# Editing an antibody against a Myxococcota DUF2218 protein

An arginine on a strand, next to an oily valine and methionine, marks this site on a DUF2218 domain-containing protein from Myxococcota. A helix bearing both charged and nonpolar side chains completes the surface. All structures and binding outcomes here are computational estimates, and none has been measured.

The target, possibly one domain of a longer protein: MQQAIIRYAGSYRYDHRAALDRALAVAREQIDLEDDLATLGGGWMRCFVMRGTTVTIELAIPAVAELRFAAAEVFETLSRTAIDGLVEGKIGEQYVDYYPAGADD

The starting antibody Fv: VH: QVQLQQSGPELVKPGASVKMSCKASGYTFTDSDIGWVKQRTGQGLEWIGEINPFLGMAYYNEKFKDKATLTADKSSNTAYMQLSSLTSEDSAVYFCARIDVDNGDLFDYWGQGTTVTVSS VL: DIELTQSPASLSASVGETVTITCRASGNIKGDLAWYQQKQGKSPQLLVYKASTLADGVPSRFSGSGSGTQYSLKINSLQPEDFGSYYCQHATTSKTVTFGGGTKLEIK

Computed backbone of the complex, before any changes:
Amino acid sequence: MQQAIIRYAGSYRYDHRAALDRALAVAREQIDLEDDLATLGGGWMRCFVMRGTTVTIELAIPAVAELRFAAAEVFETLSRTAIDGLVEGKIGEQYVDYYPAGADD
Amino acid sequence: QVQLQQSGPELVKPGASVKMSCKASGYTFTDSDIGWVKQRTGQGLEWIGEINPFLGMAYYNEKFKDKATLTADKSSNTAYMQLSSLTSEDSAVYFCARIDVDNGDLFDYWGQGTTVTVSS
Amino acid sequence: DIELTQSPASLSASVGETVTITCRASGNIKGDLAWYQQKQGKSPQLLVYKASTLADGVPSRFSGSGSGTQYSLKINSLQPEDFGSYYCQHATTSKTVTFGGGTKLEIK
Repeated sequence: MQQAIIRYAGSYRYDHRAALDRALAVAREQIDLEDDLATLGGGWMRCFVMRGTTVTIELAIPAVAELRFAAAEVFETLSRTAIDGLVEGKIGEQYVDYYPAGADD
Repeated sequence: QVQLQQSGPELVKPGASVKMSCKASGYTFTDSDIGWVKQRTGQGLEWIGEINPFLGMAYYNEKFKDKATLTADKSSNTAYMQLSSLTSEDSAVYFCARIDVDNGDLFDYWGQGTTVTVSS
Repeated sequence: DIELTQSPASLSASVGETVTITCRASGNIKGDLAWYQQKQGKSPQLLVYKASTLADGVPSRFSGSGSGTQYSLKINSLQPEDFGSYYCQHATTSKTVTFGGGTKLEIK
């Protein structure tokens, strides 16, 4: 079975550490991707790396609707309370998804 | 007063596992990460990893990811490290320390250390 | 990953002397460097962070300096309680923490 891979990369910065922690907690509670992320070789800890008040994202998933919708929910949740940052999704060299900080659409 | 109180010394046999604790007081436990550092006798400091106690997310030095498991219990303000498949190379003092993430991930308060001795 | 190389590995000095310990990073760490003191049989203690900011309660005879890849800890007018080991430390953006190999400061 041939599948395209969508690769998300970027970061979000928050006003303080508690805001980052809460945003990630909400994203993890709403979306149960833990087993899928571990199967893809990353897991939450490797795909979402926290330093200071910033989370840096590197996530690769099959470009299938269920996983893309789950990823969209995660990034919409993270971007909603971030004060700066952006996550972009690519298939190959083509940008297909865009999640800037403060996006509540 | 920030304090990190570590569990007592451990004498264990090769192949066993050990779980040590680091109880935090004097600050809000979930506001800071807890890091773990290994020091063999007469040697330097070696970072094992750290845990975010609010999220339960841990980050490991690649060298230790198959050796150490980090957890935290928010209700008791306690971080834990379990070491598995012990060998003589694991004999060391193990420190926990609070990480100030706002100032460059520095270790601002340290526990007293837990000595692990692996002997047959 | 960033490697930190401390020198010298050991140093003998007398009370009242001034010593300098260095830490070289394998890449530009932009001043994100901390120094720790560890007395024999004790836990490390934070001395300096962000290259030059003294931690609370640290005597002013300690000073840190440096930028880019080269950093120093200077101890003016050594006191008996200053003897022990000193470590530099950096944390990378990929959540990797690195310590230098240490410098043992002994009484001459």

Numbering is sequential along each chain. At the outset, heavy-chain Asp33 and Asp105 form salt bridges with target Arg17 and Arg51, respectively. The heavy-chain CDR-H2 loop lies against both helix and strand, while light-chain CDR-L3 hydrogen-bonds to the strand. Each mutant is made from, and compared with, the best design so far, called the parent.

## Heavy-chain Phe54Trp and Gly104Lys

This pair is predicted to destabilize the complex. In the parent, heavy-chain Phe54 rests on target Asp21 and Arg22, while Gly104 in CDR-H3 has no steady contact. The mutant cannot be placed reliably, so its contacts are unknown. Added bulk, or positive charge facing an arginine-rich site, could be responsible.

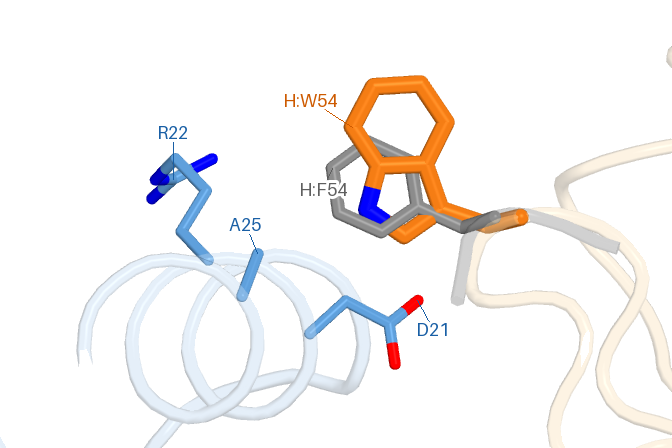
Heavy-chain Phe54Trp beside target Asp21, Arg22 and Ala25, with the old side chain gray, the new one orange and target residues blue. Only one of the repeated predictions is pictured each time, with dashes for its possible hydrogen bonds; a bond that most other predictions lack is treated as absent in the text.

## Heavy-chain Phe54His and Leu55Arg, light-chain Ser94Gly

The modelled interaction gets weaker. Heavy-chain Leu55 normally nestles among target Asp21, Leu24, Ala25 and Met50, and makes a backbone hydrogen bond with Arg28. Light-chain Ser94 only grazes target Val49. No dependable pose emerges, but making both heavy-chain residues more polar plausibly spoils their packing on the helix.

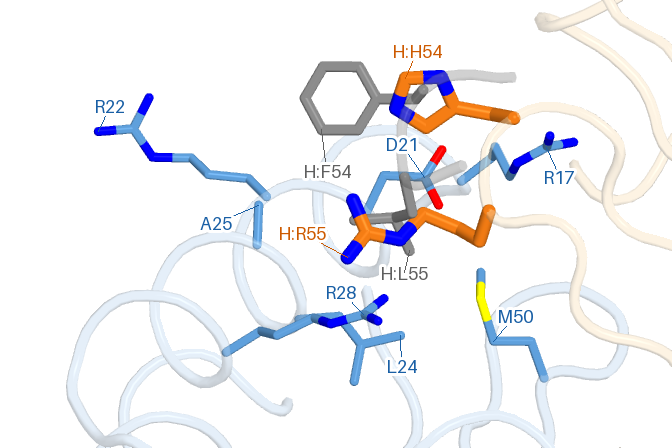
Heavy-chain Leu55Arg and Phe54His near target Asp21, Leu24, Ala25, Arg28 and Met50.

## Heavy-chain Asp105Trp, light-chain Thr93Ile

The predicted effect is negative. Tryptophan cannot reproduce the salt bridge from heavy-chain Asp105 to target Arg51, whereas light-chain Thr93 has only faint contact with Val49 and Arg51 to lose. The lost charge is a reasonable suspect, though the mutant's binding geometry is uncertain.

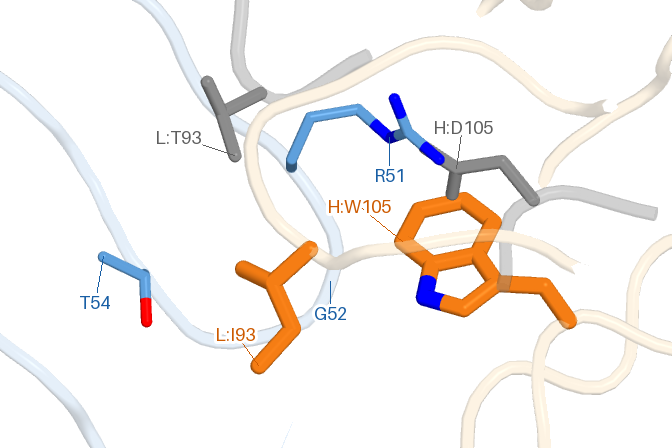
Heavy-chain Asp105Trp and light-chain Thr93Ile around target Arg51, Gly52 and Thr54.

## Heavy-chain Leu55Ser and Val101Phe, light-chain Lys95Asn

Together these edits are predicted to be damaging. Serine removes most of the nonpolar surface of heavy-chain Leu55, and phenylalanine enlarges Val101, which lies against target Arg17. Asparagine shortens light-chain Lys95, which touches target Met50 and hydrogen-bonds to its backbone. With three contacts altered and no trustworthy pose, the cause stays open.

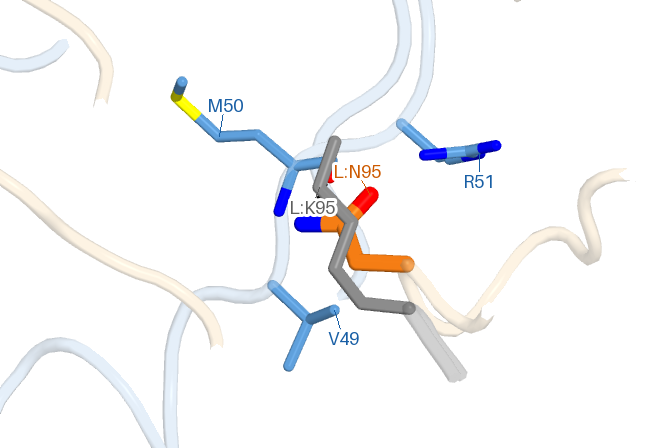
Light-chain Lys95Asn beside target Val49, Met50 and Arg51.

## Heavy-chain Asp31Tyr, Phe54Asp and Asp105Ala

Modelling gives a weaker interaction. Heavy-chain Asp31 merely brushes target Arg17, but the other edits replace a ring next to target Asp21 with a like charge and remove the acid paired with Arg51. Either could be costly; the mutant settles into no clear pose that would distinguish them.

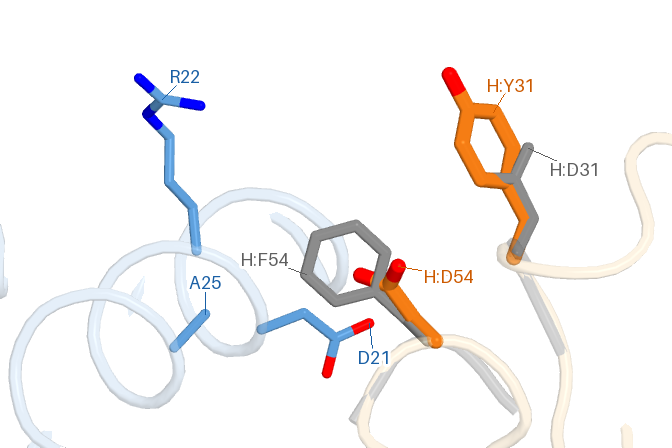
Heavy-chain Phe54Asp and Asp31Tyr, laid onto the parent's pose, with target Asp21, Arg22 and Ala25.

## Heavy-chain Thr30Phe and Tyr59His

These edits are predicted to be tolerated, with little change, and the parent stays. Heavy-chain position 30 skims target Asp21 with either side chain. Tyr59 covers target Met45, Val49 and Met50 and hydrogen-bonds to the Phe48 backbone, whereas histidine makes only glancing contact. Heavy-chain Met57 also loses target Trp44. The tyrosine's many contacts may therefore be worth less than they appear.

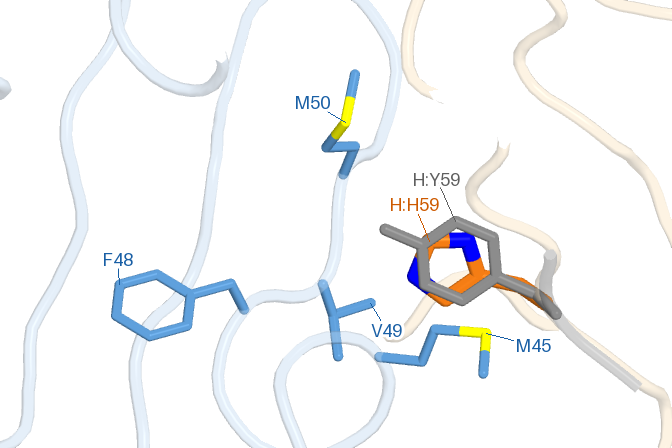
Heavy-chain Tyr59His beside target Met45, Phe48, Val49 and Met50.

## Heavy-chain Asn52Asp, light-chain Ala91Ser

This pair is predicted to stabilize the complex. Heavy-chain Asn52 hydrogen-bonds to target Asp21; aspartate instead forms a salt bridge with Arg17 and still touches Met50. That attraction may outweigh the like charge of Asp21 nearby. Light-chain position 91 goes from slight contact with target Arg51 to a backbone hydrogen bond.

Elsewhere, light-chain Asp32 gains a salt bridge with target Arg51, and heavy-chain Tyr59 and Asp105 bond to the target backbone at Met50 and Gly52, respectively. Heavy-chain Met57 loses target Trp44. Both edits are carried forward, sharing the credit.

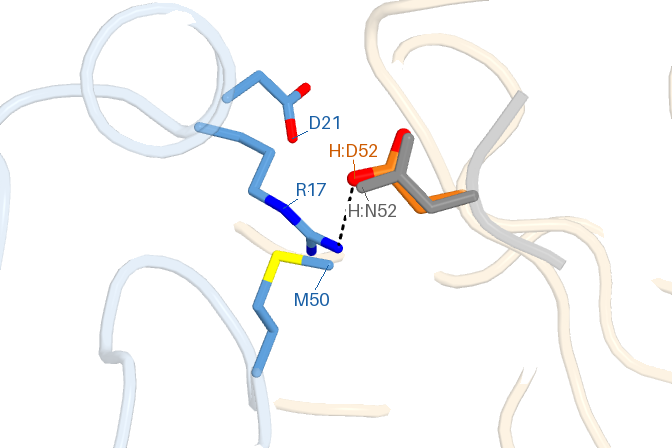
Heavy-chain Asn52Asp among target Arg17, Asp21 and Met50.

## Heavy-chain Phe54Ala and Met57Leu

The predicted effect is strongly negative. In the new parent, heavy-chain Phe54 leans on target Asp21, and Met57 on Met45 and Met50. Alanine deletes the ring, and branched leucine may fit less well than flexible methionine. The mutant yields no credible pose to check either idea.

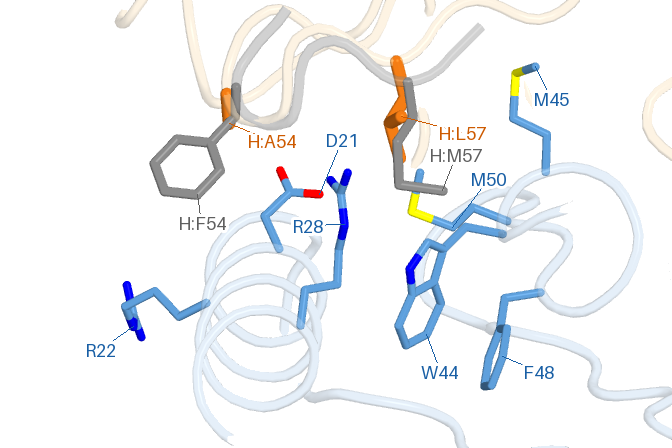
Heavy-chain Met57Leu and Phe54Ala near target Asp21, Met45, Phe48 and Met50.

## Heavy-chain Asp33Phe, light-chain Lys95Arg

The modelled interaction becomes much weaker. Phenylalanine removes one of the two heavy-chain acids paired with target Arg17. Light-chain Lys95, which bonds to the target's Met50 backbone and touches Arg51, keeps its charge but gains a broader tip. The pose is unresolved, so blaming the lost salt bridge is only an inference.

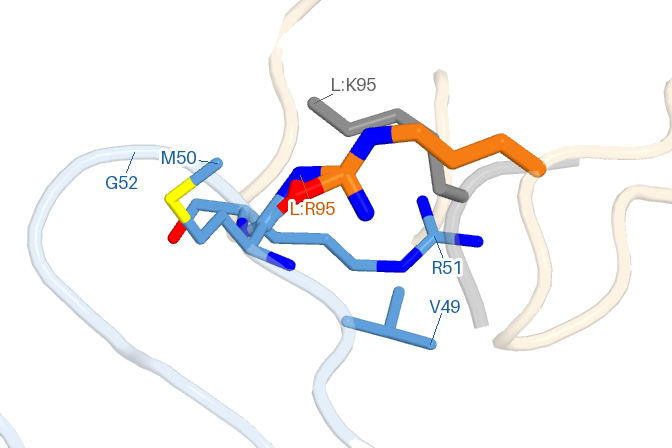
Light-chain Lys95Arg beside target Val49, Met50, Arg51 and Gly52.

## Heavy-chain Tyr59Leu and Leu106Ala

The combination is predicted to be highly advantageous. Leucine at heavy-chain position 59 gives up the tyrosine's hydrogen bonds to the target's Phe48 and Met50 backbone and touches only Val49. Position 106 in CDR-H3 has no steady contact before or after.

The gains appear elsewhere. Heavy-chain Glu50 forms a salt bridge with target Arg51, while Asp102 meets target His16 and bonds to the Arg17 backbone. Light-chain Asp32 and Lys95 lose their previous holds on the strand. Two smaller side chains may let the loops settle differently, and both edits enter the parent.

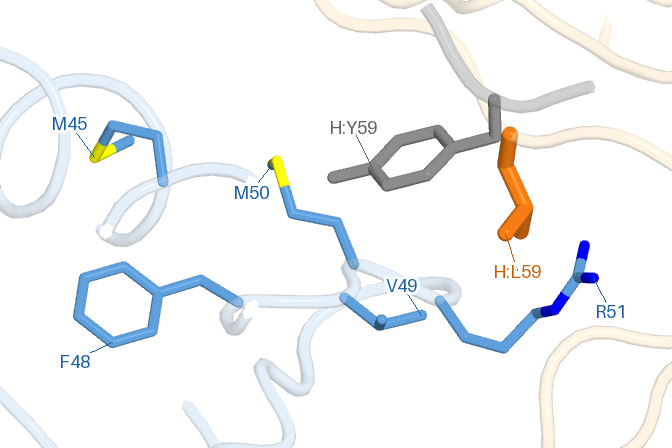
Heavy-chain Tyr59Leu near target Phe48, Val49, Met50 and Arg51.

## Heavy-chain Leu55His and Leu59Thr

These edits are predicted to destabilize the complex severely. Both put polar groups in place of leucines that cover nonpolar target surface: Leu24, Ala25 and Met50 for position 55, and Val49 for position 59. Poorer packing is plausible, although the model finds no convincing arrangement.

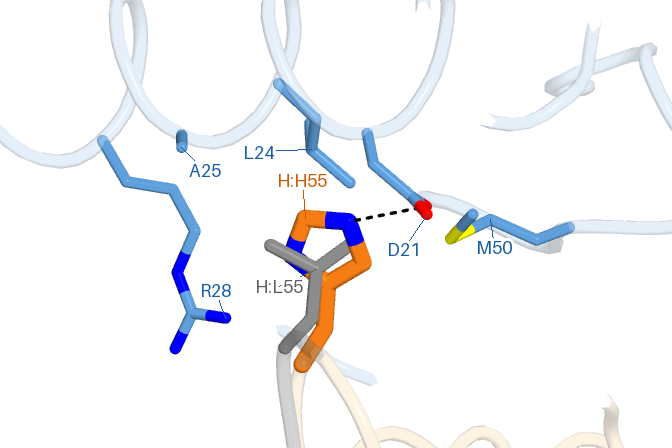
Heavy-chain Leu55His among target Asp21, Leu24, Ala25, Arg28 and Met50.

## Heavy-chain Leu55Glu and Leu59Ile

A large negative effect is predicted. Glutamate would bring charge into a largely oily patch beside target Asp21, itself negative. Isoleucine stays nonpolar opposite target Val49 but branches closer to the backbone. Glutamate looks the harsher change, yet the mutant has no reliable pose and neither edit is tested alone.

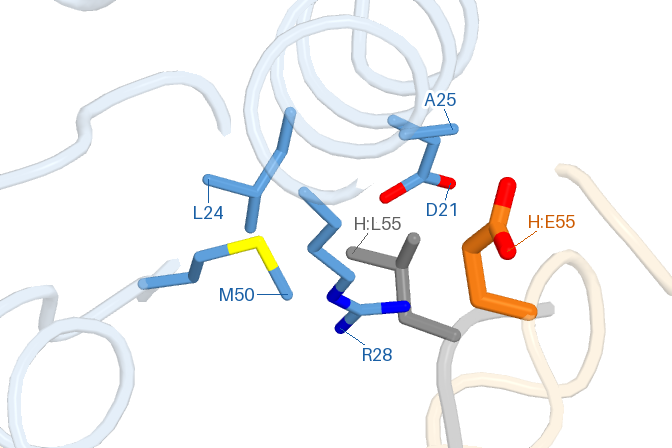
Heavy-chain Leu55Glu with target Asp21, Leu24, Ala25, Arg28 and Met50.

## Heavy-chain Asp33Ala, Leu55Phe and Leu59Tyr

This trio is predicted to be very damaging. It removes a salt bridge to target Arg17, puts a rigid ring where heavy-chain Leu55 fits against the helix, and restores tyrosine opposite target Val49. Its placement is uncertain. Polar, charged and aromatic replacements for Leu55 all appear in losing mutants, suggesting that shape matters along with oiliness, though other edits always accompany them.

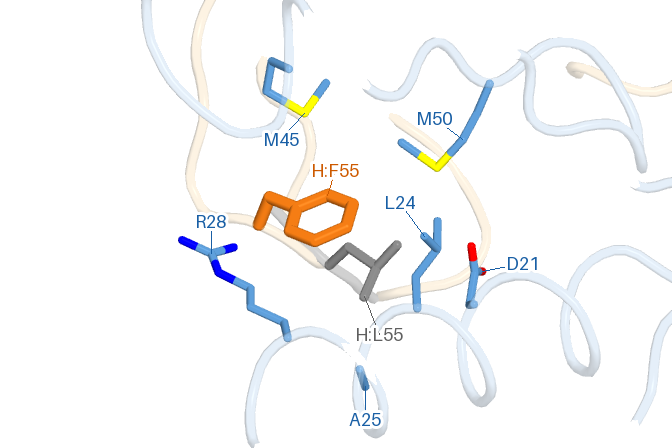
Heavy-chain Leu55Phe near target Leu24, Ala25, Arg28, Met45 and Met50.

## Heavy-chain Leu59Tyr, light-chain Lys30Asn

Here the modelled interaction weakens. Heavy-chain Tyr59 again spreads over target Met45, Val49 and Met50 and makes both backbone hydrogen bonds. Light-chain position 30, in CDR-L1, has no steady contact either way.

Heavy-chain Asp105 replaces Glu50 as the salt-bridge partner of target Arg51, and Asp102 loses His16. Light-chain Lys95 trades target Val49 for a bond to the Met50 backbone. This partial reversal suggests that tyrosine gains local contacts at the expense of a better overall fit. The parent keeps Leu59.

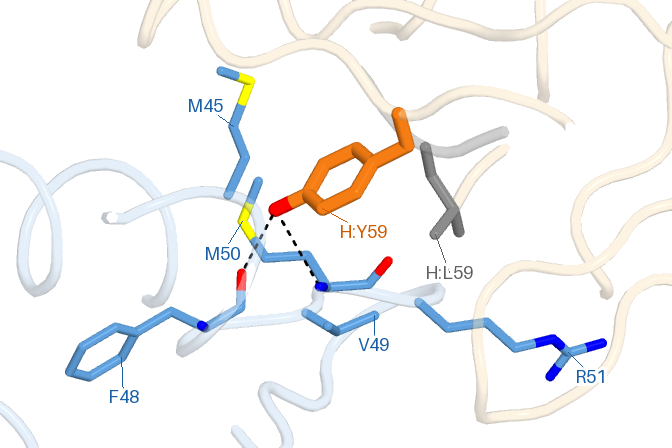
Heavy-chain Leu59Tyr against target Met45, Phe48, Val49 and Met50.

## Light-chain Lys30Asn, Thr92His and Ser94Ile

The predicted effect is positive. Light-chain Ile94 reaches target Thr56, where serine had no steady contact, plausibly adding nonpolar packing. His92 loses the threonine's backbone hydrogen bond with target Arg51, and Asn30 stays out of steady contact. Another backbone bond with Arg51 shifts from light-chain Lys95 to Thr96. All three edits are kept, with their separate contributions unknown.

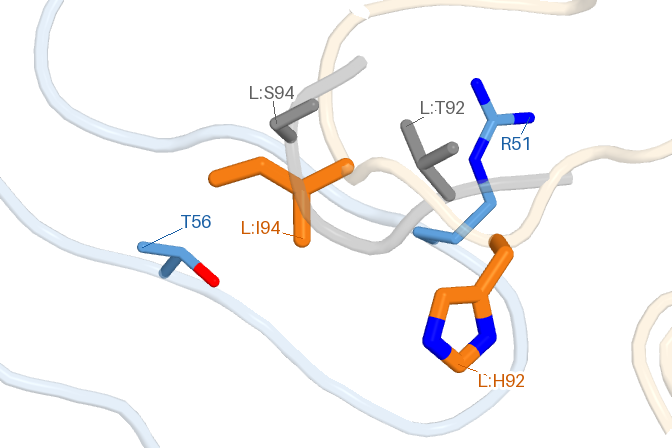
Light-chain Ser94Ile and Thr92His near target Arg51 and Thr56.

## What the target wants from a binder

The best design carries heavy-chain Asn52Asp, Tyr59Leu and Leu106Ala with light-chain Lys30Asn, Ala91Ser, Thr92His and Ser94Ile. Its interface is modelled with confidence, and its predicted interaction is far stronger than the starting antibody's.

Its sequence: VH: QVQLQQSGPELVKPGASVKMSCKASGYTFTDSDIGWVKQRTGQGLEWIGEIDPFLGMALYNEKFKDKATLTADKSSNTAYMQLSSLTSEDSAVYFCARIDVDNGDAFDYWGQGTTVTVSS VL: DIELTQSPASLSASVGETVTITCRASGNINGDLAWYQQKQGKSPQLLVYKASTLADGVPSRFSGSGSGTQYSLKINSLQPEDFGSYYCQHSHTIKTVTFGGGTKLEIK

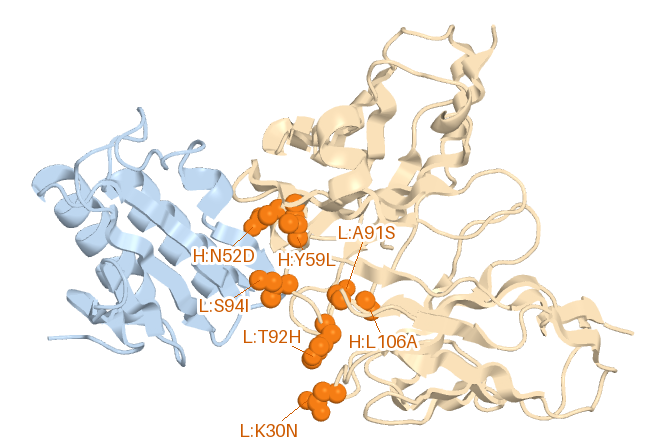
The whole final complex, with the target pale blue, the antibody pale orange and side chains that differ from the start as orange spheres.

The predictions favor acids facing two target arginines: heavy-chain Asp33 and Asp52 at Arg17, and Glu50 at Arg51. Heavy-chain Asp102 and Asp105 add hydrogen bonds to the target backbone, while light-chain Ser91 and Thr96 also engage Arg51.

They also favor closely fitting nonpolar side chains: heavy-chain Phe54 and Leu55 on the helix, Met57 across target Leu24, Met45, Phe48 and Met50, and Leu59 on Val49, with light-chain Ile94 on target Thr56.

As far as combined edits can show, the changes to avoid are removing heavy-chain Asp33 or Asp105, replacing Phe54 or Leu55, and returning to tyrosine at position 59. In these models, extra contacts from one side chain matter less than how the whole interface fits.